The starting design is an antibody Fv set against a bacterial DM2 domain-containing protein. Its heavy-chain loops cover the target's helices and neighbouring loops, while its light chain mainly meets target lysines.

Target: MAETKKKTDGLNRPVQPSPELGAVVGTKPLTRAEVVSAMWAYIKKNSLQDPANKRDILADAKLAKVFGKDKVTMFEMNKLISPHLKPVG

Starting design: VH: QVQLVQSGAEVKKPGASVKVSCKASGYTFSPFTINWVRQAPGQGLEWMGWINPYADAMDYAQKVQGRVTMTADTSTSTAYMDLRSLRSDDTAVYYCARKYDDGGVKELDVWGQGTTVTVSS VL: DIVMTQTPLSLSVTPGQPASISCKSSQSLVDSDGDTYLYWYLQKPGQPPQLLIYEVSNRASGVPDRFSGSGSGTDFTLKISRVEAEDVGIYYCMQGLDERLTFGQGTKVEIK

A model of the two together, with the target as the first chain:
């Protein structure tokens, strides 16, 4: 029997951040929801939202290594962090 | 289990305001937007707007721009939709729904039970 | 805003027969990374909408395999291979490319 993996089952599984993302969210495994929460904590602490448009994130040196660009929307950010997360195990 | 539980039905007169609540449980609030969608009797789904509670960012449908305010209280995991200057054509069932965006996941995956708002003279 | 157009708006189907619903968008739903943000929802009588198909062709958890989605770019189709009584309701396509979400008008499916 072929097993088809559904796309909806990853939020609570631990993931390992890349070294680049780990500089922002820590190097220990955490869930994808915890990664996004840690990203927002970092963004708020460092005032990295564009004051003219809160949907836009202005990358500092650490985030630029994750995003590959200097400015992304908050929705692009969620897409760009996925390659930086590997399943644990 | 992930749930969105909405406040009860409302009956309002034209010109009044309504504030519908949407309490989330069973998940971490931060990676999600809350979207509001309404459905007039016998009609289709109409997107009204979204809020991201932690970004303090929101967007509204043009038809309700200027009359709607979407807010959230992260300490209680509750989103609110406040619609002012009500008209009879605002009579609808109002739904909240969460949207998770993780690199390609953009569906409204969990919906509240709906809140009926009736606007009549 | 991206306009989503469904046809037909109503279907009356003999039990066990197939059904097909078309959804067309006013612009391509393919993003720069090649993903296509087209979703199908079913609203059964008296219930909130529920996710049926995500990203064109993937069934949500618990959705029977008689439901299938297909299409590309601007043209999408939902098929039910054998309609059952529990499939009655209103089917909506939705685009998620733009964060300003839009739905098709809905297609009411009834058993005759």
């Amino acid at each position: 029997m072929a097993e088809t993996k559904k796309k909806t089952d990853g939020l609570n599984r631990p993931v390992q951040p890349s070294p680049e993302l780990g500089a922002v969210v820590g190097t220990k495994p955490l869930t994808r929801a915890e990664v996004v929460s840690a990203m927002w904590a970092y963004i708020k602490k460092n005032s990295l939202q564009d004051p003219a448009n809160k949907r836009d994130i202005l990358a500092d040196a650490k985030l630029a290594k994750v995003f590959g660009k200097d400015k992304v929307t908050m929705f692009e950010m969620n897409k760009l962090i996925s390659p930086h997360l590997k399943p644990v195990g | 289990q992930v749930q969105l539980v909405q406040s009860g039905a409302e009956v309002k007169k034209p010109g009044a305001s309504v504030k519908v609540s949407c309490k989330a449980s069973g998940y971490t609030f931060s990676p999600f937007t809350i979207n509001w969608v309404r459905q007039a009797p016998g009609q289709g789904l109409e997107w009204m707007g979204w809020i991201n509670p932690y970004a303090d960012a929101m967007d509204y449908a043009q038809k309700v721009q200027g009359r709607v305010t979407m807010t959230a209280d992260t300490s209680t995991s509750t989103a609110y939709m406040d619609l002012r200057s009500l008209r009879s054509d605002d009579t609808a069932v109002y739904y909240c729904a969460r949207k998770y965006d993780d690199g390609g996941v953009k569906e409204l995956d969990v919906w509240g039970q709906g809140t009926t708002v009736t606007v009549s003279s | 805003d991206i306009v989503m157009t469904q046809t037909p708006l109503s279907l009356s189907v003999t039990p066990g027969q197939p059904a097909s619903i078309s959804c067309k968008s006013s612009q391509s739903l393919v993003d720069s990374d090649g993903d296509t943000y087209l979703y199908w929802y079913l609203q059964k009588p008296g219930q909130p909408p529920q996710l049926l198909i995500y990203e064109v062709s993937n069934r949500a958890s618990g959705v029977p395999d008689r439901f299938s989605g297909s299409g590309s770019g601007t043209d999408f189709t939902l098929k039910i291979s054998r309609v059952e009584a529990e499939d009655v309701g209103i089917y909506y396509c939705m685009q998620g490319l733009d964060e300003r979400l839009t739905f098709g008008q809905g297609t009411k499916v009834e058993i005759k």

Numbering runs sequentially along each chain. Heavy-chain CDR-H1 rests on target Leu11, Ala33, Val36 and Ser37, CDR-H2 lies against Trp40, Arg55, Met74 and Phe75, and CDR-H3 reaches Lys7, Leu11, Arg32 and Asn78. All structures and binding effects here are computed, with nothing measured experimentally.

## Trial 1

Problem: Is heavy-chain Ala55→Trp neutral as far as binding goes?

Solution: No, it is predicted to be detrimental. This CDR-H2 alanine sits against target Trp40 and makes a backbone hydrogen bond to Gln49. The variant cannot be placed reliably, so crowding by tryptophan is only an inference.

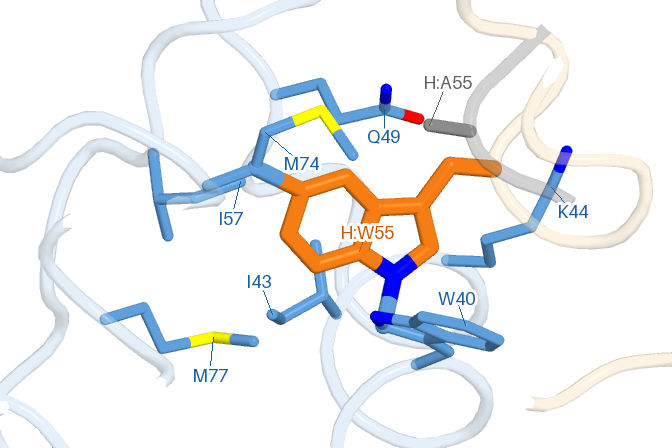
Heavy-chain Ala55→Trp, with the old side chain gray, the new one orange, and target residues including Trp40 and Gln49 blue. These views use one predicted model apiece and draw its polar contacts as dashes; the description keeps to bonds found in a majority of the models.

## Trial 2

Problem: Does the heavy-chain Ala55→Tyr variant hold the target more tightly?

Solution: Seemingly not; its predicted grip loosens greatly. Again no dependable pose emerges, suggesting that the space beside target Trp40 cannot take a large side chain.

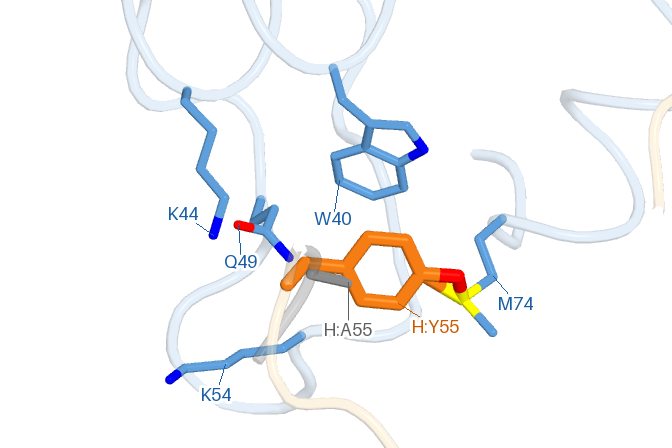
Heavy-chain Ala55→Tyr with target Trp40, Lys44 and Gln49.

## Trial 3

Problem: What does light-chain Asp33→Lys do to affinity?

Solution: It leaves predicted affinity about the same, and aspartate stays. CDR-L1 loses a salt bridge to target Lys79, and the lysine finds no lasting partner. New contacts elsewhere, including a bridge from heavy-chain Asp102 to target Lys7, may compensate.

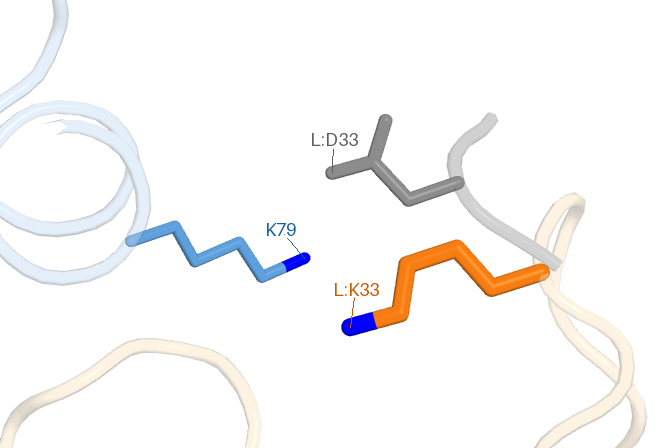
Light-chain Asp33→Lys with target Lys79.

## Trial 4

Problem: What is the expected affinity change for heavy-chain Tyr54→Ile?

Solution: An increase is predicted, making this the best design so far. The CDR-H2 position keeps its backbone hydrogen bond to target Lys44 and now also nestles against Trp40. A compact hydrophobic side chain probably fits that ring better, although heavy-chain Val105 loses contact with target Lys7.

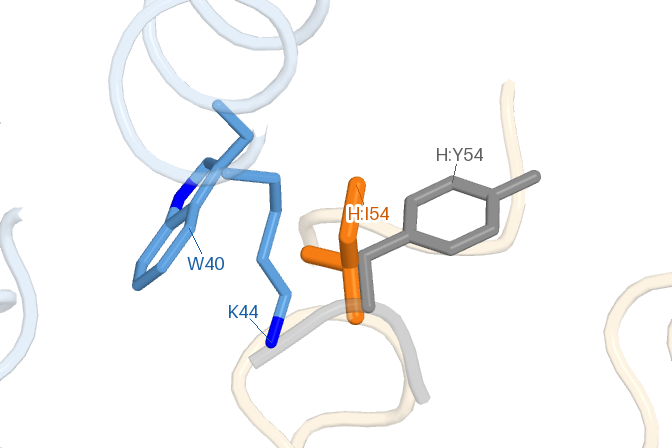
Heavy-chain Tyr54→Ile with target Trp40 and Lys44.

## Trial 5

Problem: Is this binder improved by heavy-chain Gly103→Asn?

Solution: It appears not; modelled binding hardly changes, and glycine stays. In CDR-H3, glycine only grazes target Asn78, Lys79 and Ser82, whereas asparagine rests on Lys79 and Ser82 and hydrogen-bonds to the serine. The pose shifts and adds further contacts, so contacts alone do not explain the result.

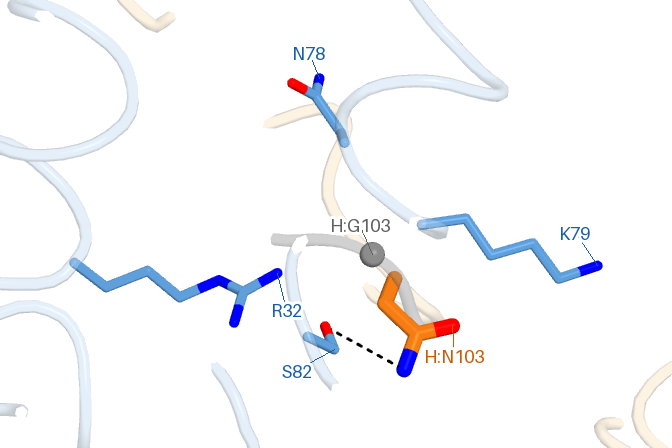
Heavy-chain Gly103→Asn with target Asn78, Lys79 and Ser82.

## Trial 6

Problem: Is heavy-chain Pro31→Ile a neutral change for binding?

Solution: No, it is predicted to be highly beneficial, and it joins Ile54 in the best design so far. Just before this mutation, the CDR-H1 proline only brushes target Val36 and Ser37. Isoleucine settles onto Ala33 and Val36, plausibly covering this nonpolar helical patch better. The pose also shifts, giving up some CDR-H2 contact with target Arg55.

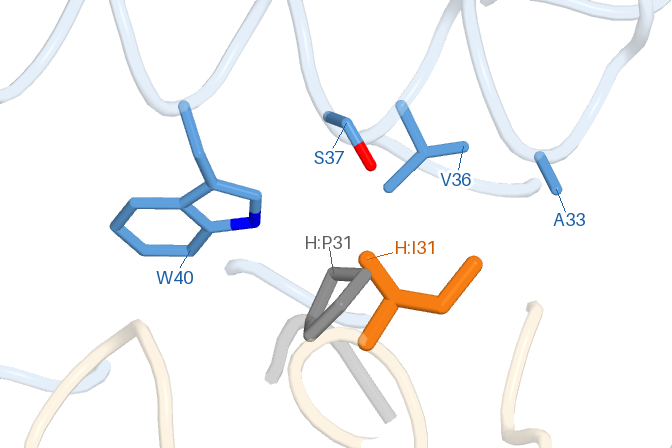
Heavy-chain Pro31→Ile with target Ala33, Val36 and Ser37.

## Trial 7

Problem: Does the heavy-chain Ile54→Gly variant hold on more tightly?

Solution: Seemingly not; its computed grip loosens. Isoleucine's packing against target Trp40 and backbone bond to Lys44 dwindle to glancing contact. Heavy-chain Ala55 picks up a backbone bond to Lys44, so the likelier costs are lost packing and a more flexible loop.

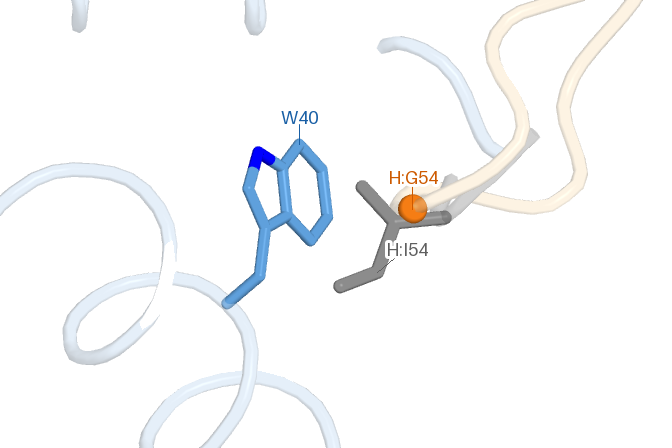
Heavy-chain Ile54→Gly with target Trp40.

## Trial 8

Problem: A basic question: what does heavy-chain Asp101→Ile do to affinity?

Solution: It sharply reduces predicted affinity. This CDR-H3 residue keeps its backbone bond to target Asn78 but trades contact with Phe75 for Val36. The pose shifts, and heavy-chain Phe32 leaves target Leu11. Aspartate may support a loop arrangement that the new hydrophobic contact cannot replace.

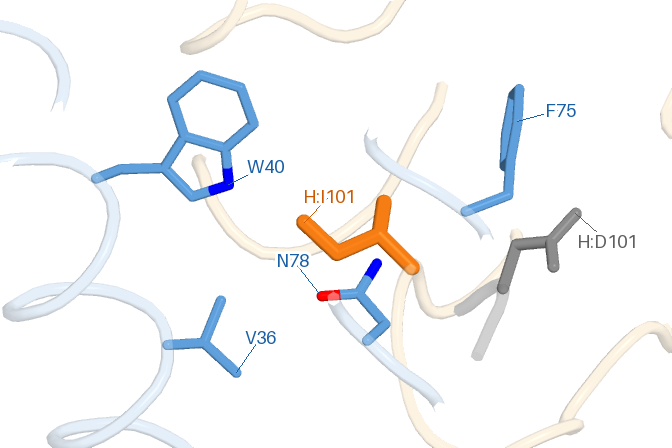
Heavy-chain Asp101→Ile with target Val36, Phe75 and Asn78.

## Trial 9

Problem: What affinity change is expected for heavy-chain Ala55→Gln?

Solution: A large predicted decrease. Alanine's fit against target Trp40 and Gln49 gives way to an uncertain pose. Since flexible, polar glutamine fares poorly just as the aromatics do, size is the likely common problem.

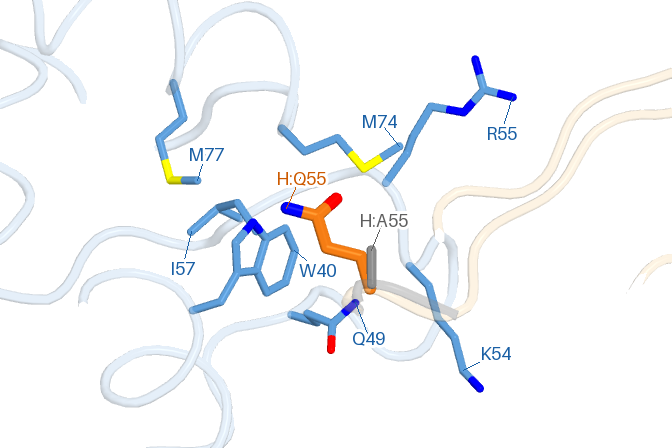
Heavy-chain Ala55→Gln, laid onto the earlier design's pose, with target Trp40, Gln49 and Met74.

## Trial 10

Problem: Does heavy-chain Asp102→Gln improve the binder?

Solution: It appears not; predicted binding worsens greatly. In the best design so far, this CDR-H3 aspartate lies against target Asn78. Glutamine keeps that contact, hydrogen-bonds to Asn78 and reaches Val36, while heavy-chain Ala57 leaves target Arg55. These contacts do not explain so large a drop, but losing negative charge at a basic surface might.

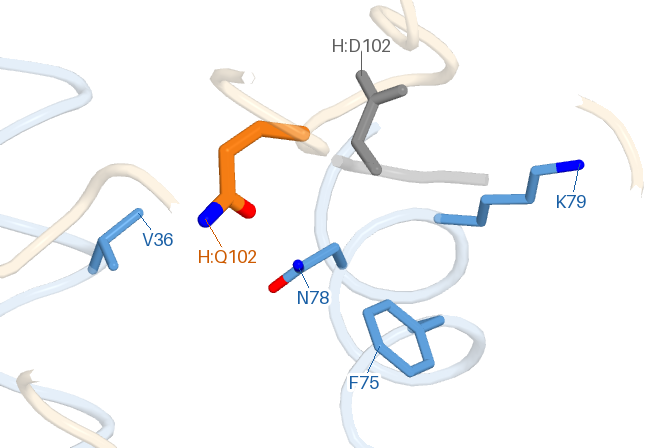
Heavy-chain Asp102→Gln with target Val36, Asn78 and Lys79.

## Trial 11

Problem: Is heavy-chain Ile31→Trp neutral for binding?

Solution: No, it is computed to be very detrimental. Isoleucine covers target Ala33 and Val36, but tryptophan keeps only Ala33. Its broad, rigid ring probably fits the helix poorly. Together with the proline comparison, this suggests that close packing on Val36 matters here.

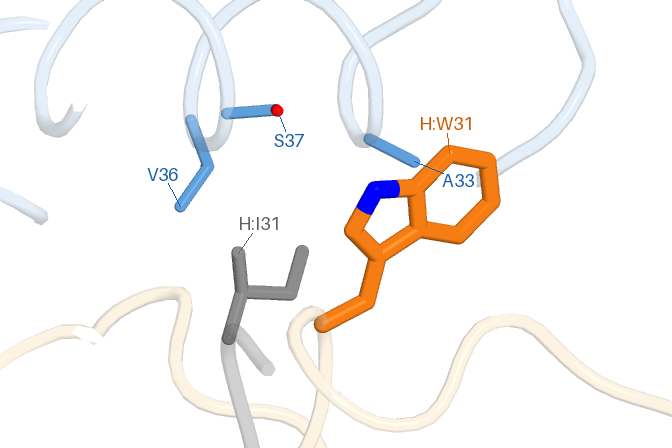
Heavy-chain Ile31→Trp with target Ala33, Val36 and Ser37.

## Trial 12

Problem: Does heavy-chain Ile54→Lys tighten the hold on the target?

Solution: Seemingly not; the modelled grip becomes much looser. Lysine retains both the packing against target Trp40 and the backbone bond to Lys44, so its own contacts give no explanation. Partly burying a positive charge near target Lys44 may be the cost.

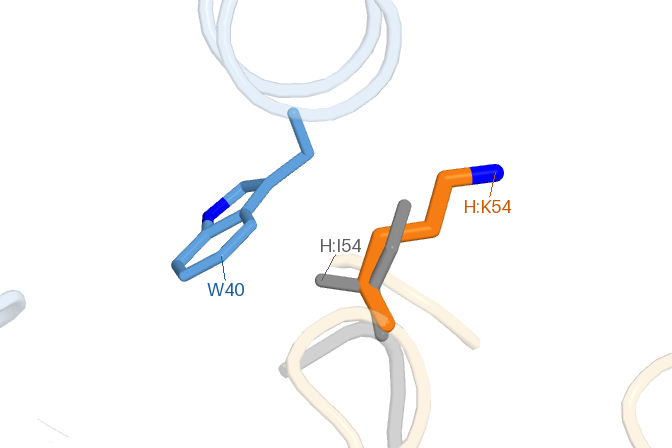
Heavy-chain Ile54→Lys with target Trp40.

## Trial 13

Problem: How does light-chain Tyr54→Gln affect affinity?

Solution: It leaves predicted affinity essentially alone, and tyrosine stays. This framework residue leans on target Lys7, while glutamine makes no persistent contact. That packing against the target's N-terminal loop seems dispensable.

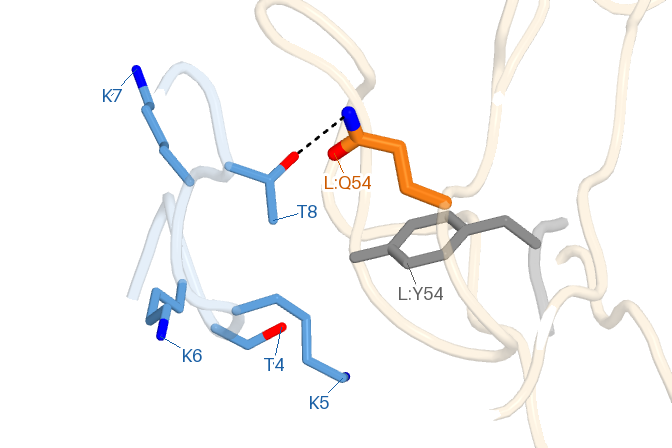
Light-chain Tyr54→Gln with target Lys5, Lys6 and Lys7.

## Trial 14

Problem: What is the expected affinity change for heavy-chain Lys99→Leu?

Solution: An increase is predicted, and the mutation enters the best design so far. The CDR-H3 lysine has no stable target contact, and leucine only skims target Phe75, so direct contact explains little. Removing positive charge near a basic target may help, as may the new contact of heavy-chain Ile31 with target Ser37.

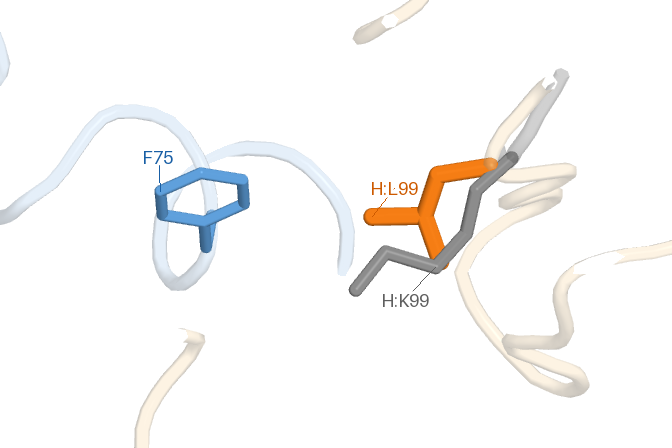
Heavy-chain Lys99→Leu with target Phe75.

## Trial 15

Problem: Is the binder improved by light-chain Asn58→Val?

Solution: It appears not; computed binding is similar, and asparagine stays. This CDR-L2 residue rests against target Lys5, whereas valine has no consistent partner. The contact apparently contributes little.

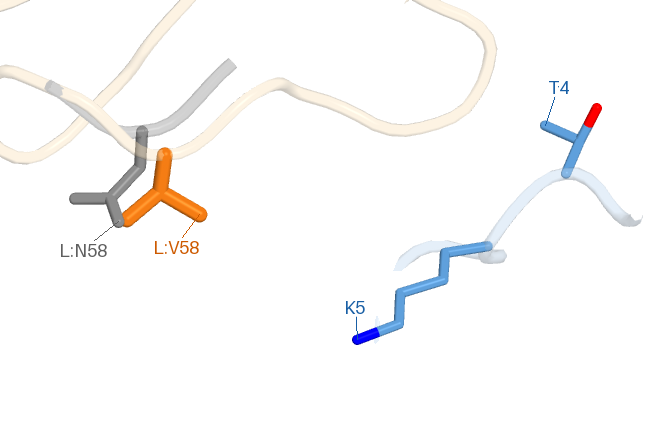
Light-chain Asn58→Val with target Thr4 and Lys5.

## Trial 16

Problem: Is heavy-chain Asp109→Tyr neutral as far as binding goes?

Solution: Yes, it is predicted to be about neutral, and aspartate stays. Its CDR-H3 salt bridge to target Lys7 disappears, and tyrosine forms nothing lasting instead. Heavy-chain Glu107 also pairs with Lys7 in the best design so far, which may make the lost bridge redundant.

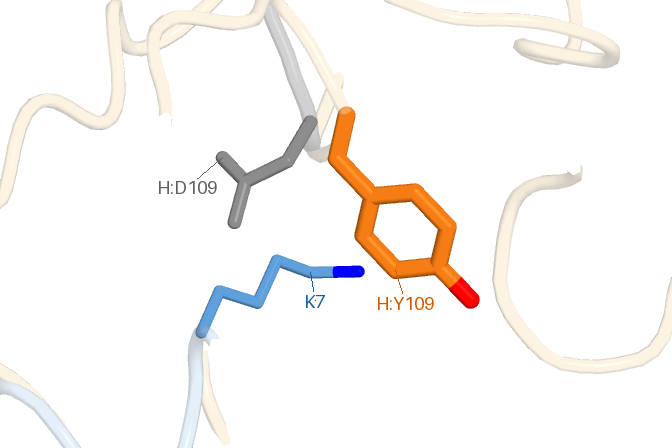
Heavy-chain Asp109→Tyr with target Lys7.

## The overall best design

The best variant in the series carries heavy-chain Pro31→Ile + Tyr54→Ile + Lys99→Leu. It is predicted to bind far better than the starting design, and its interface is modelled with confidence.

Sequence: VH: QVQLVQSGAEVKKPGASVKVSCKASGYTFSIFTINWVRQAPGQGLEWMGWINPIADAMDYAQKVQGRVTMTADTSTSTAYMDLRSLRSDDTAVYYCARLYDDGGVKELDVWGQGTTVTVSS VL: DIVMTQTPLSLSVTPGQPASISCKSSQSLVDSDGDTYLYWYLQKPGQPPQLLIYEVSNRASGVPDRFSGSGSGTDFTLKISRVEAEDVGIYYCMQGLDERLTFGQGTKVEIK

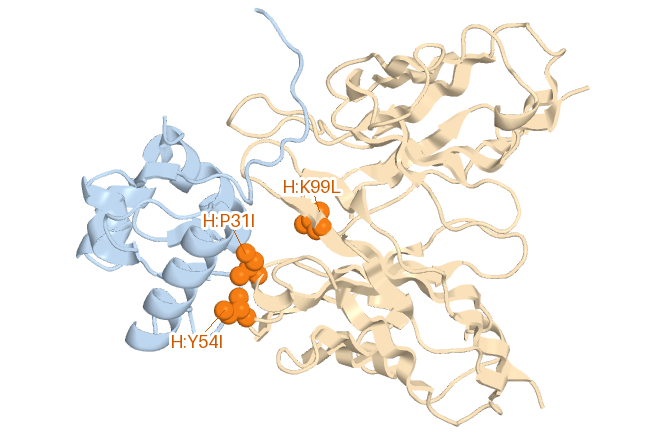
The whole final complex, with the target pale blue, the binder pale orange, and heavy-chain Ile31, Ile54 and Leu99 as orange spheres.

## What this target wants

The predictions favor medium-sized aliphatic side chains on the target's nonpolar helical surface: heavy-chain Ile31 against Ala33 and Val36, and heavy-chain Ile54 against Trp40. They also favor small alanine at heavy-chain 55, leucine over lysine at 99, and aspartate at 101 and 102. Heavy-chain Trp50 lies on target Arg55, Met74 and Phe75, and heavy-chain Asp56 and Asp59 pair with target Lys54 and Arg55, though no trial tests these positions.

Individual contacts with target Lys5, Lys7 and Lys79 look more forgiving. On the heavy chain, the predictions argue against enlarging position 55, placing tryptophan at 31, using glycine or lysine at 54, and trading Asp101 for isoleucine or Asp102 for glutamine, even when the replacement makes new contacts.